# Editing an antibody Fv against a Streptomyces winged-helix protein

The target is a ribonuclease R winged-helix domain-containing protein from Streptomyces, possibly just one domain of it: MRVVPDRVEGMGLQALTSEYRRIMEIVAGADGPVTAKDVALALGRETTPAKIEPVRGRLRKLSDRGWLVRTVSGRYRPR

The starting antibody Fv is: VH: QVELVQSGAEVKKPGESLKISCKGSGYDFNIYFMGWVRQAPGKGLEWMGIILPPISSTRYSPSFQGQVTISADKSISTAYLQWSSLKASDTAMYYCATSLSLFSGLEYWGQGTLVTVSS VL: DIALTQPASVSGSPGQSITISCTGTSSDIDLLNFISWYQQHPGKAPKLMIYDASKRPSGVSNRFSGSKSGNTASLTISGLQAEDEADYYCSSFDLSSGRGVFGGGTKLTVL

Folding the sequences together gives this model.
């Protein structure tokens, strides 16, 4: 069973665990598309590459499964 | 204990500038958004905008875009709402509010700042 | 754009139950999943009563319950008491625009 389901019509953020919901909140509340580093900062994490990569993985999963849009420049925004 | 303490009431004339404040304590100001809500006398609540302090990112309701500035000073855990030129229609109660989740509703509210703009 | 519609007023007698509706007009599929409800007494800041459509914050009486069906969320207050007389607002966050919205408010009168 996937931790992040494919988003379908009628599926709200209730389908996500708290960690993924927090990421969705950050991206949705930001002024424009954001980077994995921006999200890591907003999560209160250190911004070393090692600390950013798990966040980038989560953002990629959210975008791959229809929760976010990944831009051509590698930033993330709400769908 | 989460607490939001706002600056005191203001009486201003049209055309004057104003900056009101909201100081947060009892939580990590630097990772949670701060929102501003307006309530004109005898009217309902209006969502104005939010700031996410760690990345200085702001979002405004269309009605308030370009009309006010939301900002924050992370070093003193304080958010601001600012007008460059007040109008009589800016007369309202202004609340700051936050949540430990943007989507879980606004659990913590400041006491409000009454702004009166009259000629 | 997203809007939330509430009746202007509702009333009930002490001990009865009442329901306040909040109807969305947005194409955002998350609207009703994020519904929160606020109680506001005159001269006071709003108080969060319900979040995520149906959950109560710690310290809120179980006389207050929230539900949703279709594009309508509902706040139900059972066992009405005089102190329940207040204005009630629904609110949601529009995920696609990154903006919050409030309903117009409902004045509850306890007769």
């Amino acid at each position: 069973m996937r931790v992040v389901p494919d988003r379908v019509e009628g599926m709200g953020l209730q389908a996500l665990t708290s960690e993924y919901r927090r990421i969705m909140e950050i991206v949705a509340g930001a002024d424009g598309p954001v980077t994995a580093k921006d999200v890591a900062l907003a999560l209160g994490r250190e911004t070393t590459p090692a600390k950013i990569e798990p966040v980038r993985g989560r953002l990629r999963k959210l975008s791959d499964r229809g929760w976010l849009v990944r831009t051509v420049s590698g930033r993330y925004r709400p769908r | 204990q989460v607490e939001l303490v706002q600056s005191g009431a203001e009486v201003k004339k049209p055309g004057e500038s104003l900056k009101i404040s909201c100081k947060g304590s009892g939580y990590d100001f630097n990772i949670y958004f701060m929102g501003w809500v307006r309530q004109a006398p005898g009217k309902g609540l209006e969502w104005m905008g939010i700031i996410l302090p760690p990345i200085s990112s702001t979002r405004y309701s269309p009605s308030f875009q370009g009309q006010v500035t939301i900002s924050a000073d992370k070093s003193i855990s304080t958010a601001y709402l600012q007008w460059s030129s007040l109008k009589a229609s800016d007369t309202a109660m202004y609340y700051c509010a936050t949540s430990l989740s943007l989507f879980s509703g606004l659990e913590y509210w400041g006491q409000g700042t009454l702004v009166t703009v009259s000629s | 754009d997203i809007a939330l519609t509430q009746p202007a007023s509702v009333s009930g007698s002490p001990g009865q139950s009442i329901t306040i509706s909040c109807t969305g007009t947005s194409s955002d599929i998350d609207l009703l999943n994020f519904i929160s409800w606020y109680q506001q007494h005159p001269g006071k800041a709003p108080k969060l009563m319900i979040y995520d459509a149906s959950k109560r914050p710690s310290g809120v009486s179980n006389r207050f319950s929230g539900s949703k069906s279709g594009n309508t969320a509902s706040l139900t207050i059972s066992g009405l008491q005089a102190e329940d007389e207040a204005d009630y607002y629904c609110s949601s966050f529009d995920l696609s625009s990154g903006r919050g919205v409030f309903g117009g408010g409902t004045k509850l009168t306890v007769l």

The site spans helical target residues, including L13, R21, E25, I26, L41 and A42, and a loop at A30 and D31. The heavy chain initially covers E25 through D31 and the helix around L41, while the light chain lies near G10, L13 and R21.

Binder residues are marked heavy-chain or light-chain, and numbering runs sequentially along each chain. All structures and changes in binding here come from computation, with no experimental measurement. Each round edits the current lead, the best design so far.

## Round 1: heavy-chain I50M

Heavy-chain I50, in CDR-H2, rests against target G29. With I50M, predicted association seems to hold. Methionine keeps the contact and heavy-chain F33 joins it, suggesting that either hydrophobic side chain serves. The edit is not kept.

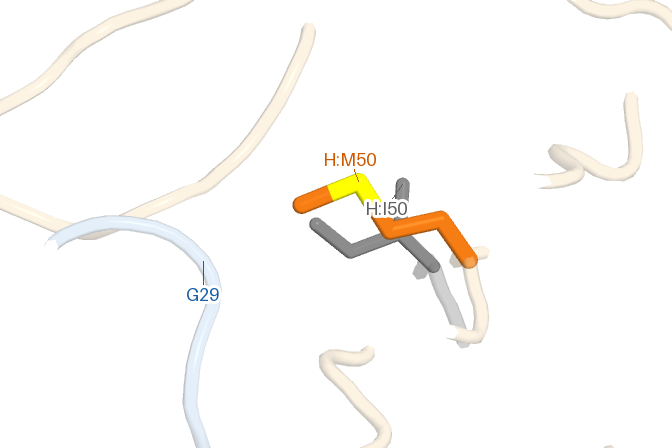
Heavy-chain I50M beside target G29, with the old side chain gray, the new one orange and the target blue. Each close-up shows one of several predicted models, with close polar atoms joined by dashes; the text counts only contacts that most of the models share.

## Round 2: heavy-chain Y32I

Heavy-chain Y32, in CDR-H1, only grazes target R22. As a variant of the current lead, Y32I is predicted to bind about equally well. Isoleucine is just as peripheral, so the ring probably adds little. Tyrosine stays.

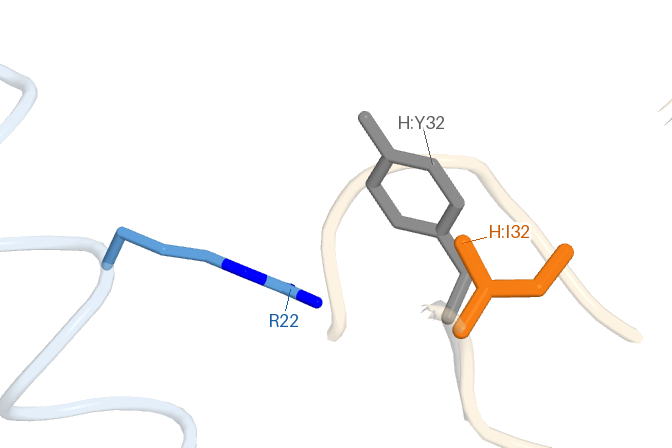
Heavy-chain Y32I beside target R22.

## Round 3: light-chain D30S

Light-chain D30, in CDR-L1, forms a salt bridge with target R7. In the computed ranking, D30S underperforms the current lead. Serine settles against target G10, while light-chain I29 and L95 lose their packing on target G10 and L13, respectively. The carboxylate may help position this edge of the interface.

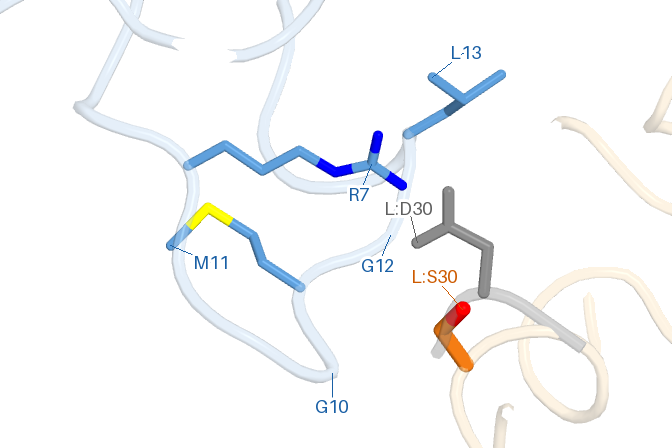
Light-chain D30S with target R7, G10 and L13.

## Round 4: heavy-chain R59Y

Heavy-chain R59, in CDR-H2, lies along target G29, A30 and D31. If R59Y is introduced, binding is expected to weaken. No reliable structure emerges, so a poor fit between rigid ring and target loop is only a conjecture.

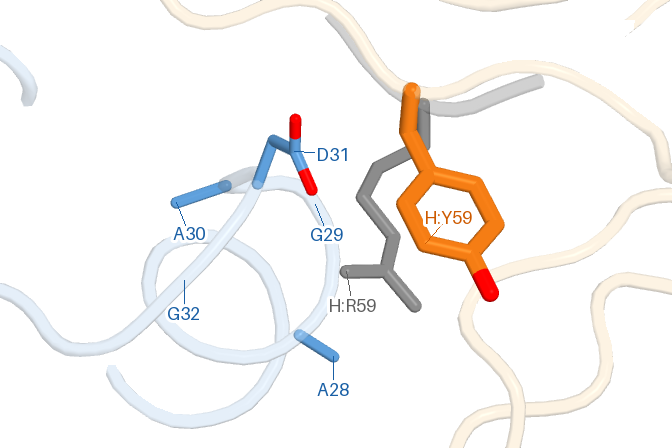
Heavy-chain R59Y with target A28 through G32.

## Round 5: light-chain I29D

Light-chain I29, in CDR-L1, leans on target G10. With I29D, modelled association seems about unchanged. Aspartate scarcely reaches the glycine, which suggests that this packing is dispensable. Isoleucine remains.

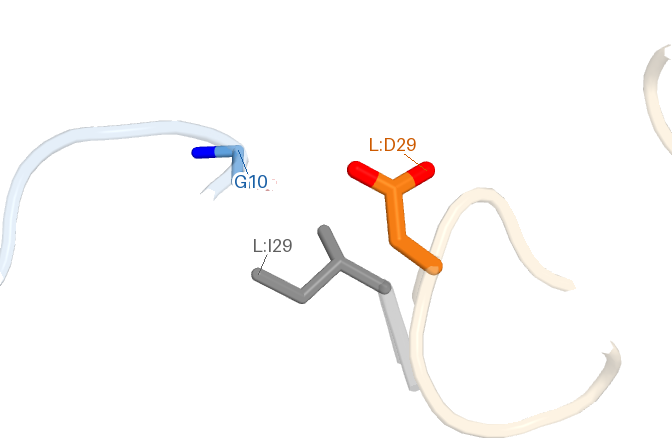
Light-chain I29D near target G10, with the old binder laid onto the new pose.

## Round 6: heavy-chain F103D

Heavy-chain F103, in CDR-H3, packs against target L13 and E25. The F103D variant is predicted to be a far weaker binder. Its placement is uncertain, but losing hydrophobic surface and bringing a negative charge near target E25 are both plausible costs.

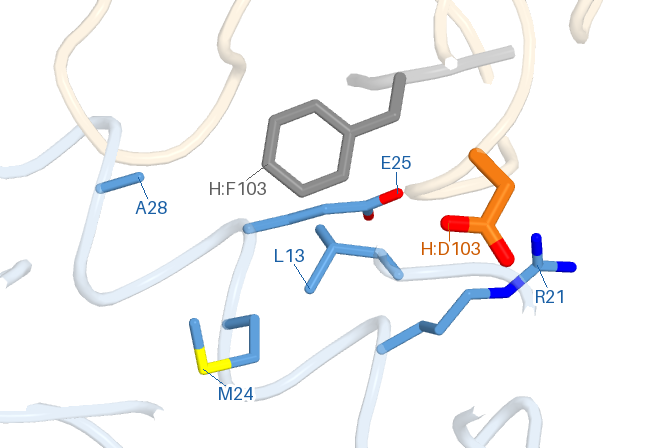
Heavy-chain F103D laid onto the earlier design's pose, with target L13, R21 and E25.

## Round 7: heavy-chain S101Q

Heavy-chain S101, in CDR-H3, hydrogen-bonds to target E25. S101Q roughly matches the current lead in predicted binding. The bond disappears, but heavy-chain F33 meets target I26 and G29, and heavy-chain S104 hydrogen-bonds to target R21, perhaps compensating. Serine is retained.

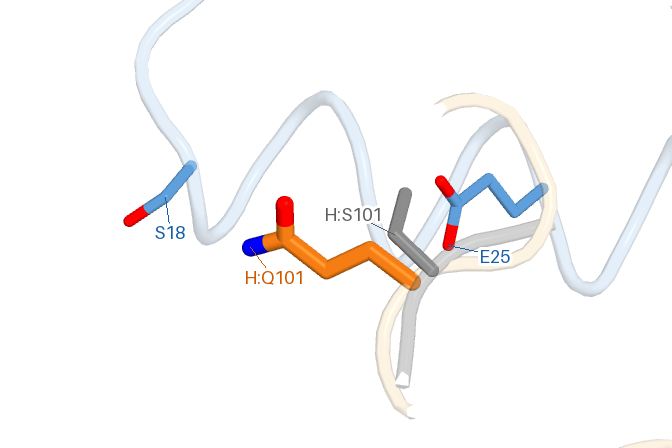
Heavy-chain S101Q with target S18 and E25.

## Round 8: heavy-chain F103L

Heavy-chain F103 still sets its ring against target L13 and E25. If F103L is introduced, binding is expected to improve greatly. Leucine keeps both contacts, heavy-chain F33 gains packing on target E25 and I26, and light-chain F34 reaches target R21, although light-chain D30 loses its salt bridge. A smaller hydrophobic side chain may let neighboring residues settle closer. This variant becomes the current lead.

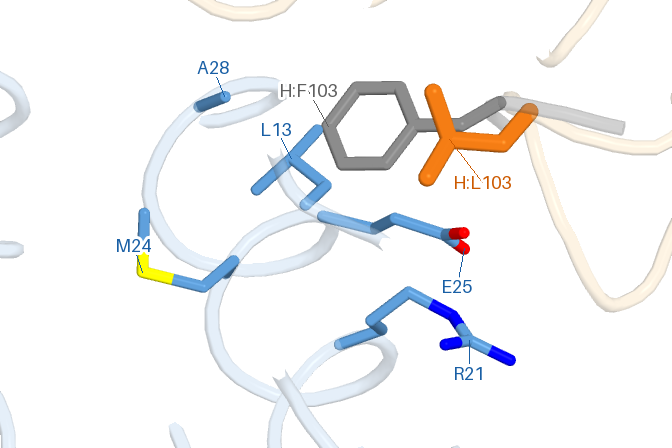
Heavy-chain F103L with target L13, R21 and E25.

## Round 9: light-chain D30G

Light-chain D30 now touches target G12 and L13 and hydrogen-bonds to the L13 backbone. With D30G, predicted association seems to deteriorate sharply. Glycine merely brushes target Q14. Together with the serine result, this suggests that aspartate supplies a polar anchor that shorter residues cannot, and glycine may also loosen the loop.

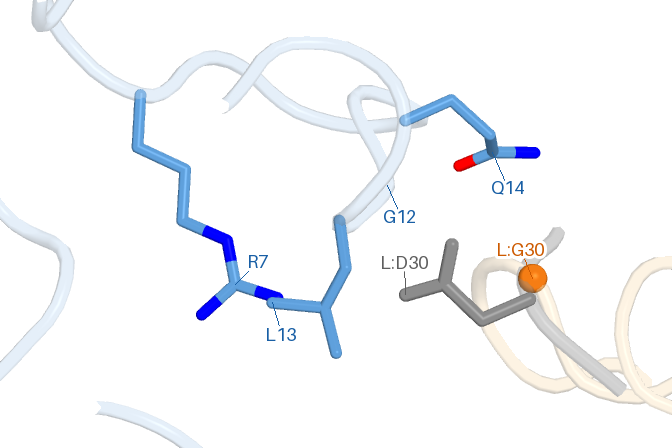
Light-chain D30G with target R7, G12, L13 and Q14.

## Round 10: light-chain G98R

Light-chain G98, in CDR-L3, makes only glancing contact with target A28. As a variant of the current lead, G98R is a stronger predicted binder. Arginine hydrogen-bonds to the backbone of target V27, A28 and A30 and rests on P78. Its guanidinium probably suits the carbonyls exposed where the helix ends.

Heavy-chain S57 also gains a hydrogen bond to target D31, and heavy-chain L102 meets target E25 and A28, while heavy-chain F33 and L103 give up some packing. The edit is carried forward.

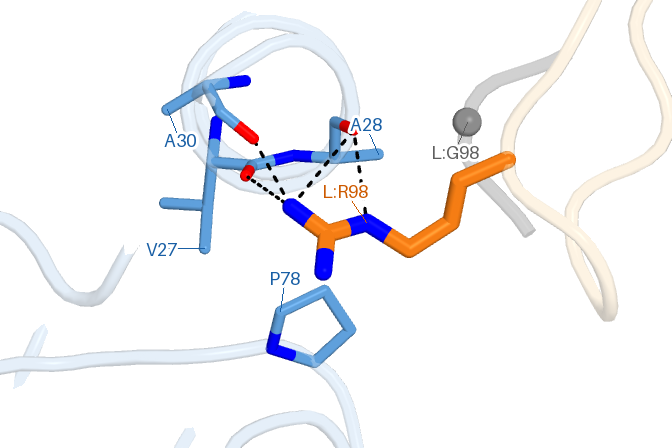
Light-chain G98R with target V27, A28, A30 and P78.

## Round 11: heavy-chain R59V

Heavy-chain R59 now lies against target G29 and A30 and hydrogen-bonds to the A30 backbone. R59V falls behind the current lead in computed binding. Valine preserves the packing but cannot form that bond, and light-chain R98 loses its bond to target V27. Since tyrosine also ranks lower, this position probably favors a long, flexible donor.

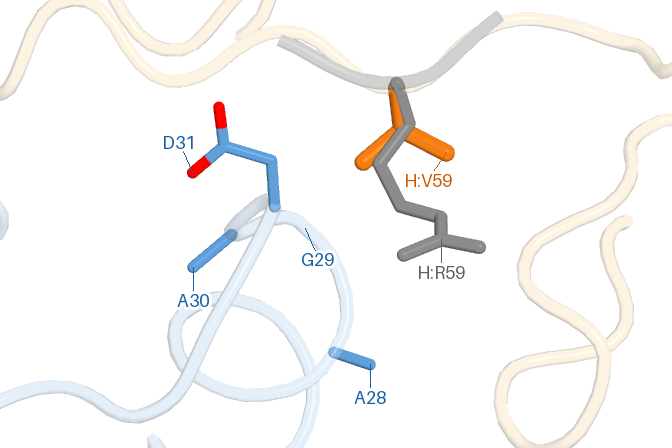
Heavy-chain R59V with target A28 through D31.

## Round 12: heavy-chain L103N

Heavy-chain L103 rests on target E25. If L103N is introduced, binding is predicted to weaken severely. The complex cannot be modelled with confidence. Asparagine is close to leucine in size and, unlike aspartate, uncharged, so lost hydrophobicity is the likely cost common to both polar variants.

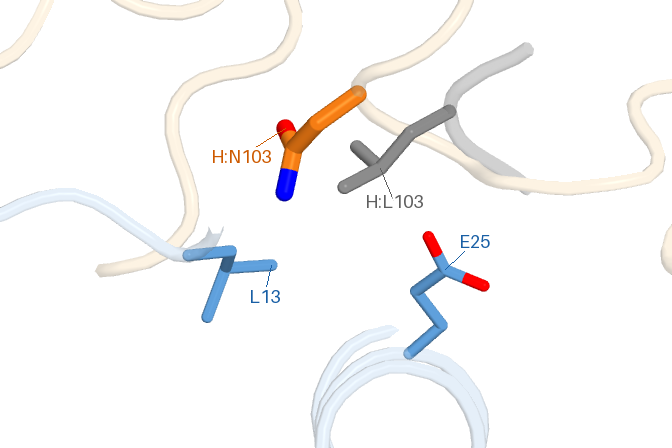
Heavy-chain L103N with target L13 and E25.

## Round 13: heavy-chain S57I

Heavy-chain S57, in CDR-H2, touches target A30 and hydrogen-bonds to both backbone and side chain of D31. With S57I, modelled association seems to deteriorate greatly. Isoleucine keeps the alanine contact but loses the bonds, and packing shifts elsewhere. A small hydroxyl side chain apparently suits this acidic loop better than nonpolar bulk.

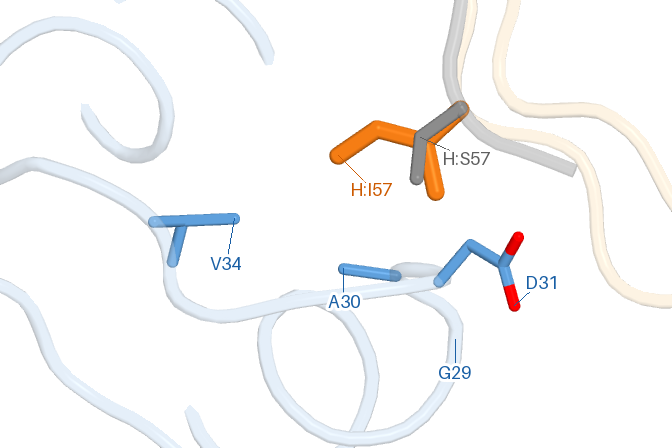
Heavy-chain S57I with target G29, A30, D31 and V34.

## Round 14: heavy-chain P54A

Heavy-chain P54, in CDR-H2, sits against target L41 and A42. The P54A variant is predicted to be a stronger binder. Alanine only skims those residues, while heavy-chain I31 gains contact with target A42. Removing proline may relax the loop, though the contacts alone do not explain the gain. The edit joins the current lead.

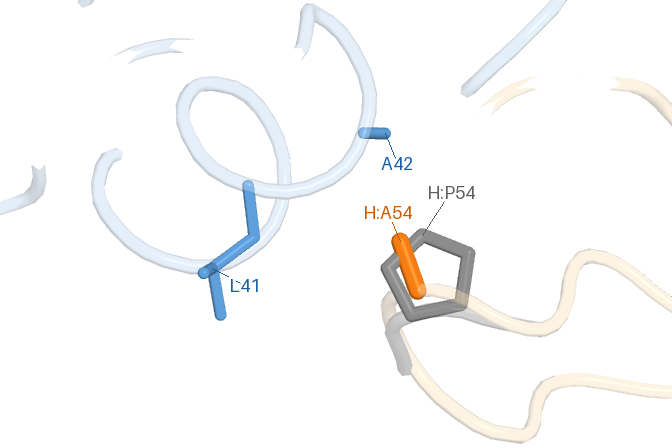
Heavy-chain P54A with target L41 and A42.

## Round 15: heavy-chain F33A

Heavy-chain F33, in CDR-H1, lightly touches target R22, E25, I26 and G29. F33A is predicted to underperform the current lead. Alanine makes no lasting contact. Despite some new CDR-H2 packing, heavy-chain I31 and L100 lose packing on target A42 and R22, respectively, and heavy-chain R59 loses its hydrogen bond. The ring may brace its neighbors.

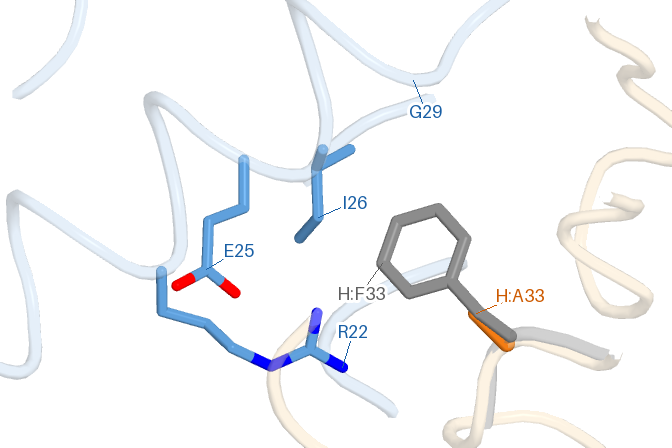
Heavy-chain F33A with target R22, E25, I26 and G29.

## Round 16: light-chain L95M

Light-chain L95, in CDR-L3, contacts target L13. If L95M is introduced, binding is expected to stay about the same. Methionine keeps that contact and adds target A28 without evident benefit, so leucine probably supplies enough nonpolar surface. The edit is set aside.

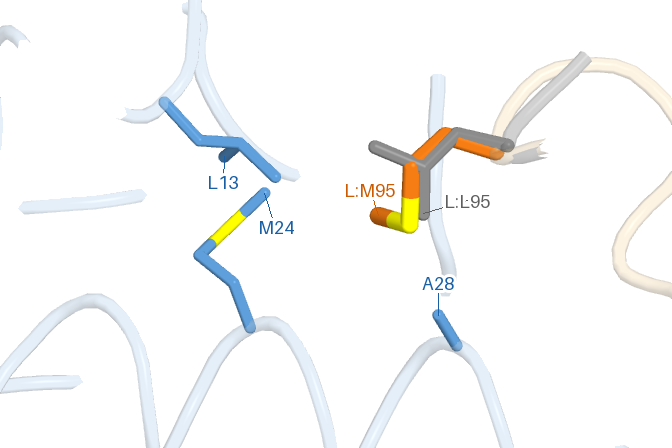
Light-chain L95M with target L13, M24 and A28.

## The design with heavy-chain P54A and F103L and light-chain G98R

The best design overall carries these three edits, ranks far above the start in predicted binding and has a confidently modelled interface.

Its sequence is: VH: QVELVQSGAEVKKPGESLKISCKGSGYDFNIYFMGWVRQAPGKGLEWMGIILPAISSTRYSPSFQGQVTISADKSISTAYLQWSSLKASDTAMYYCATSLSLLSGLEYWGQGTLVTVSS VL: DIALTQPASVSGSPGQSITISCTGTSSDIDLLNFISWYQQHPGKAPKLMIYDASKRPSGVSNRFSGSKSGNTASLTISGLQAEDEADYYCSSFDLSSRRGVFGGGTKLTVL

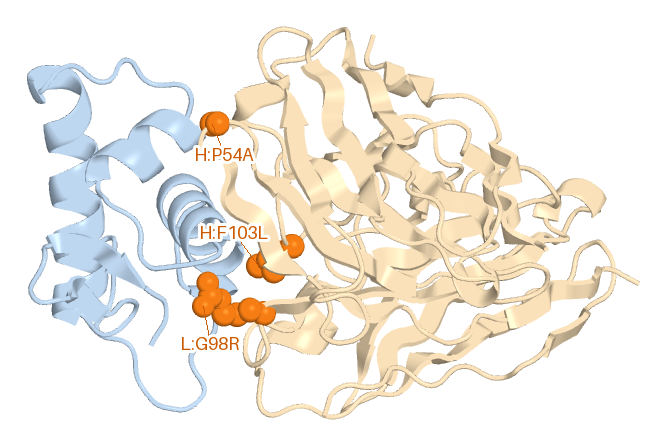
The whole final complex, with the target pale blue, the binder pale orange and the side chains that differ from the start as orange spheres.

## What the target wants from a binder

At the helix bearing target R22 and E25, the predictions favor CDR-H3 backbone hydrogen bonds combined with compact hydrophobic packing. Leucine is the best residue tried at heavy-chain 103, and phenylalanine is preferred to alanine at heavy-chain 33.

From target V27 to D31, they favor side chains that hydrogen-bond to exposed backbone: arginine at light-chain 98 and heavy-chain 59, and serine at heavy-chain 57. Near target L13, they favor aspartate at light-chain 30 and accept leucine or methionine at light-chain 95. Beside target L41 and A42, heavy-chain 54 does better with alanine than proline.

The predictions argue against polar residues at heavy-chain 103, against shortening light-chain D30, and against trading the hydrogen bonds of heavy-chain S57 and R59 for nonpolar packing.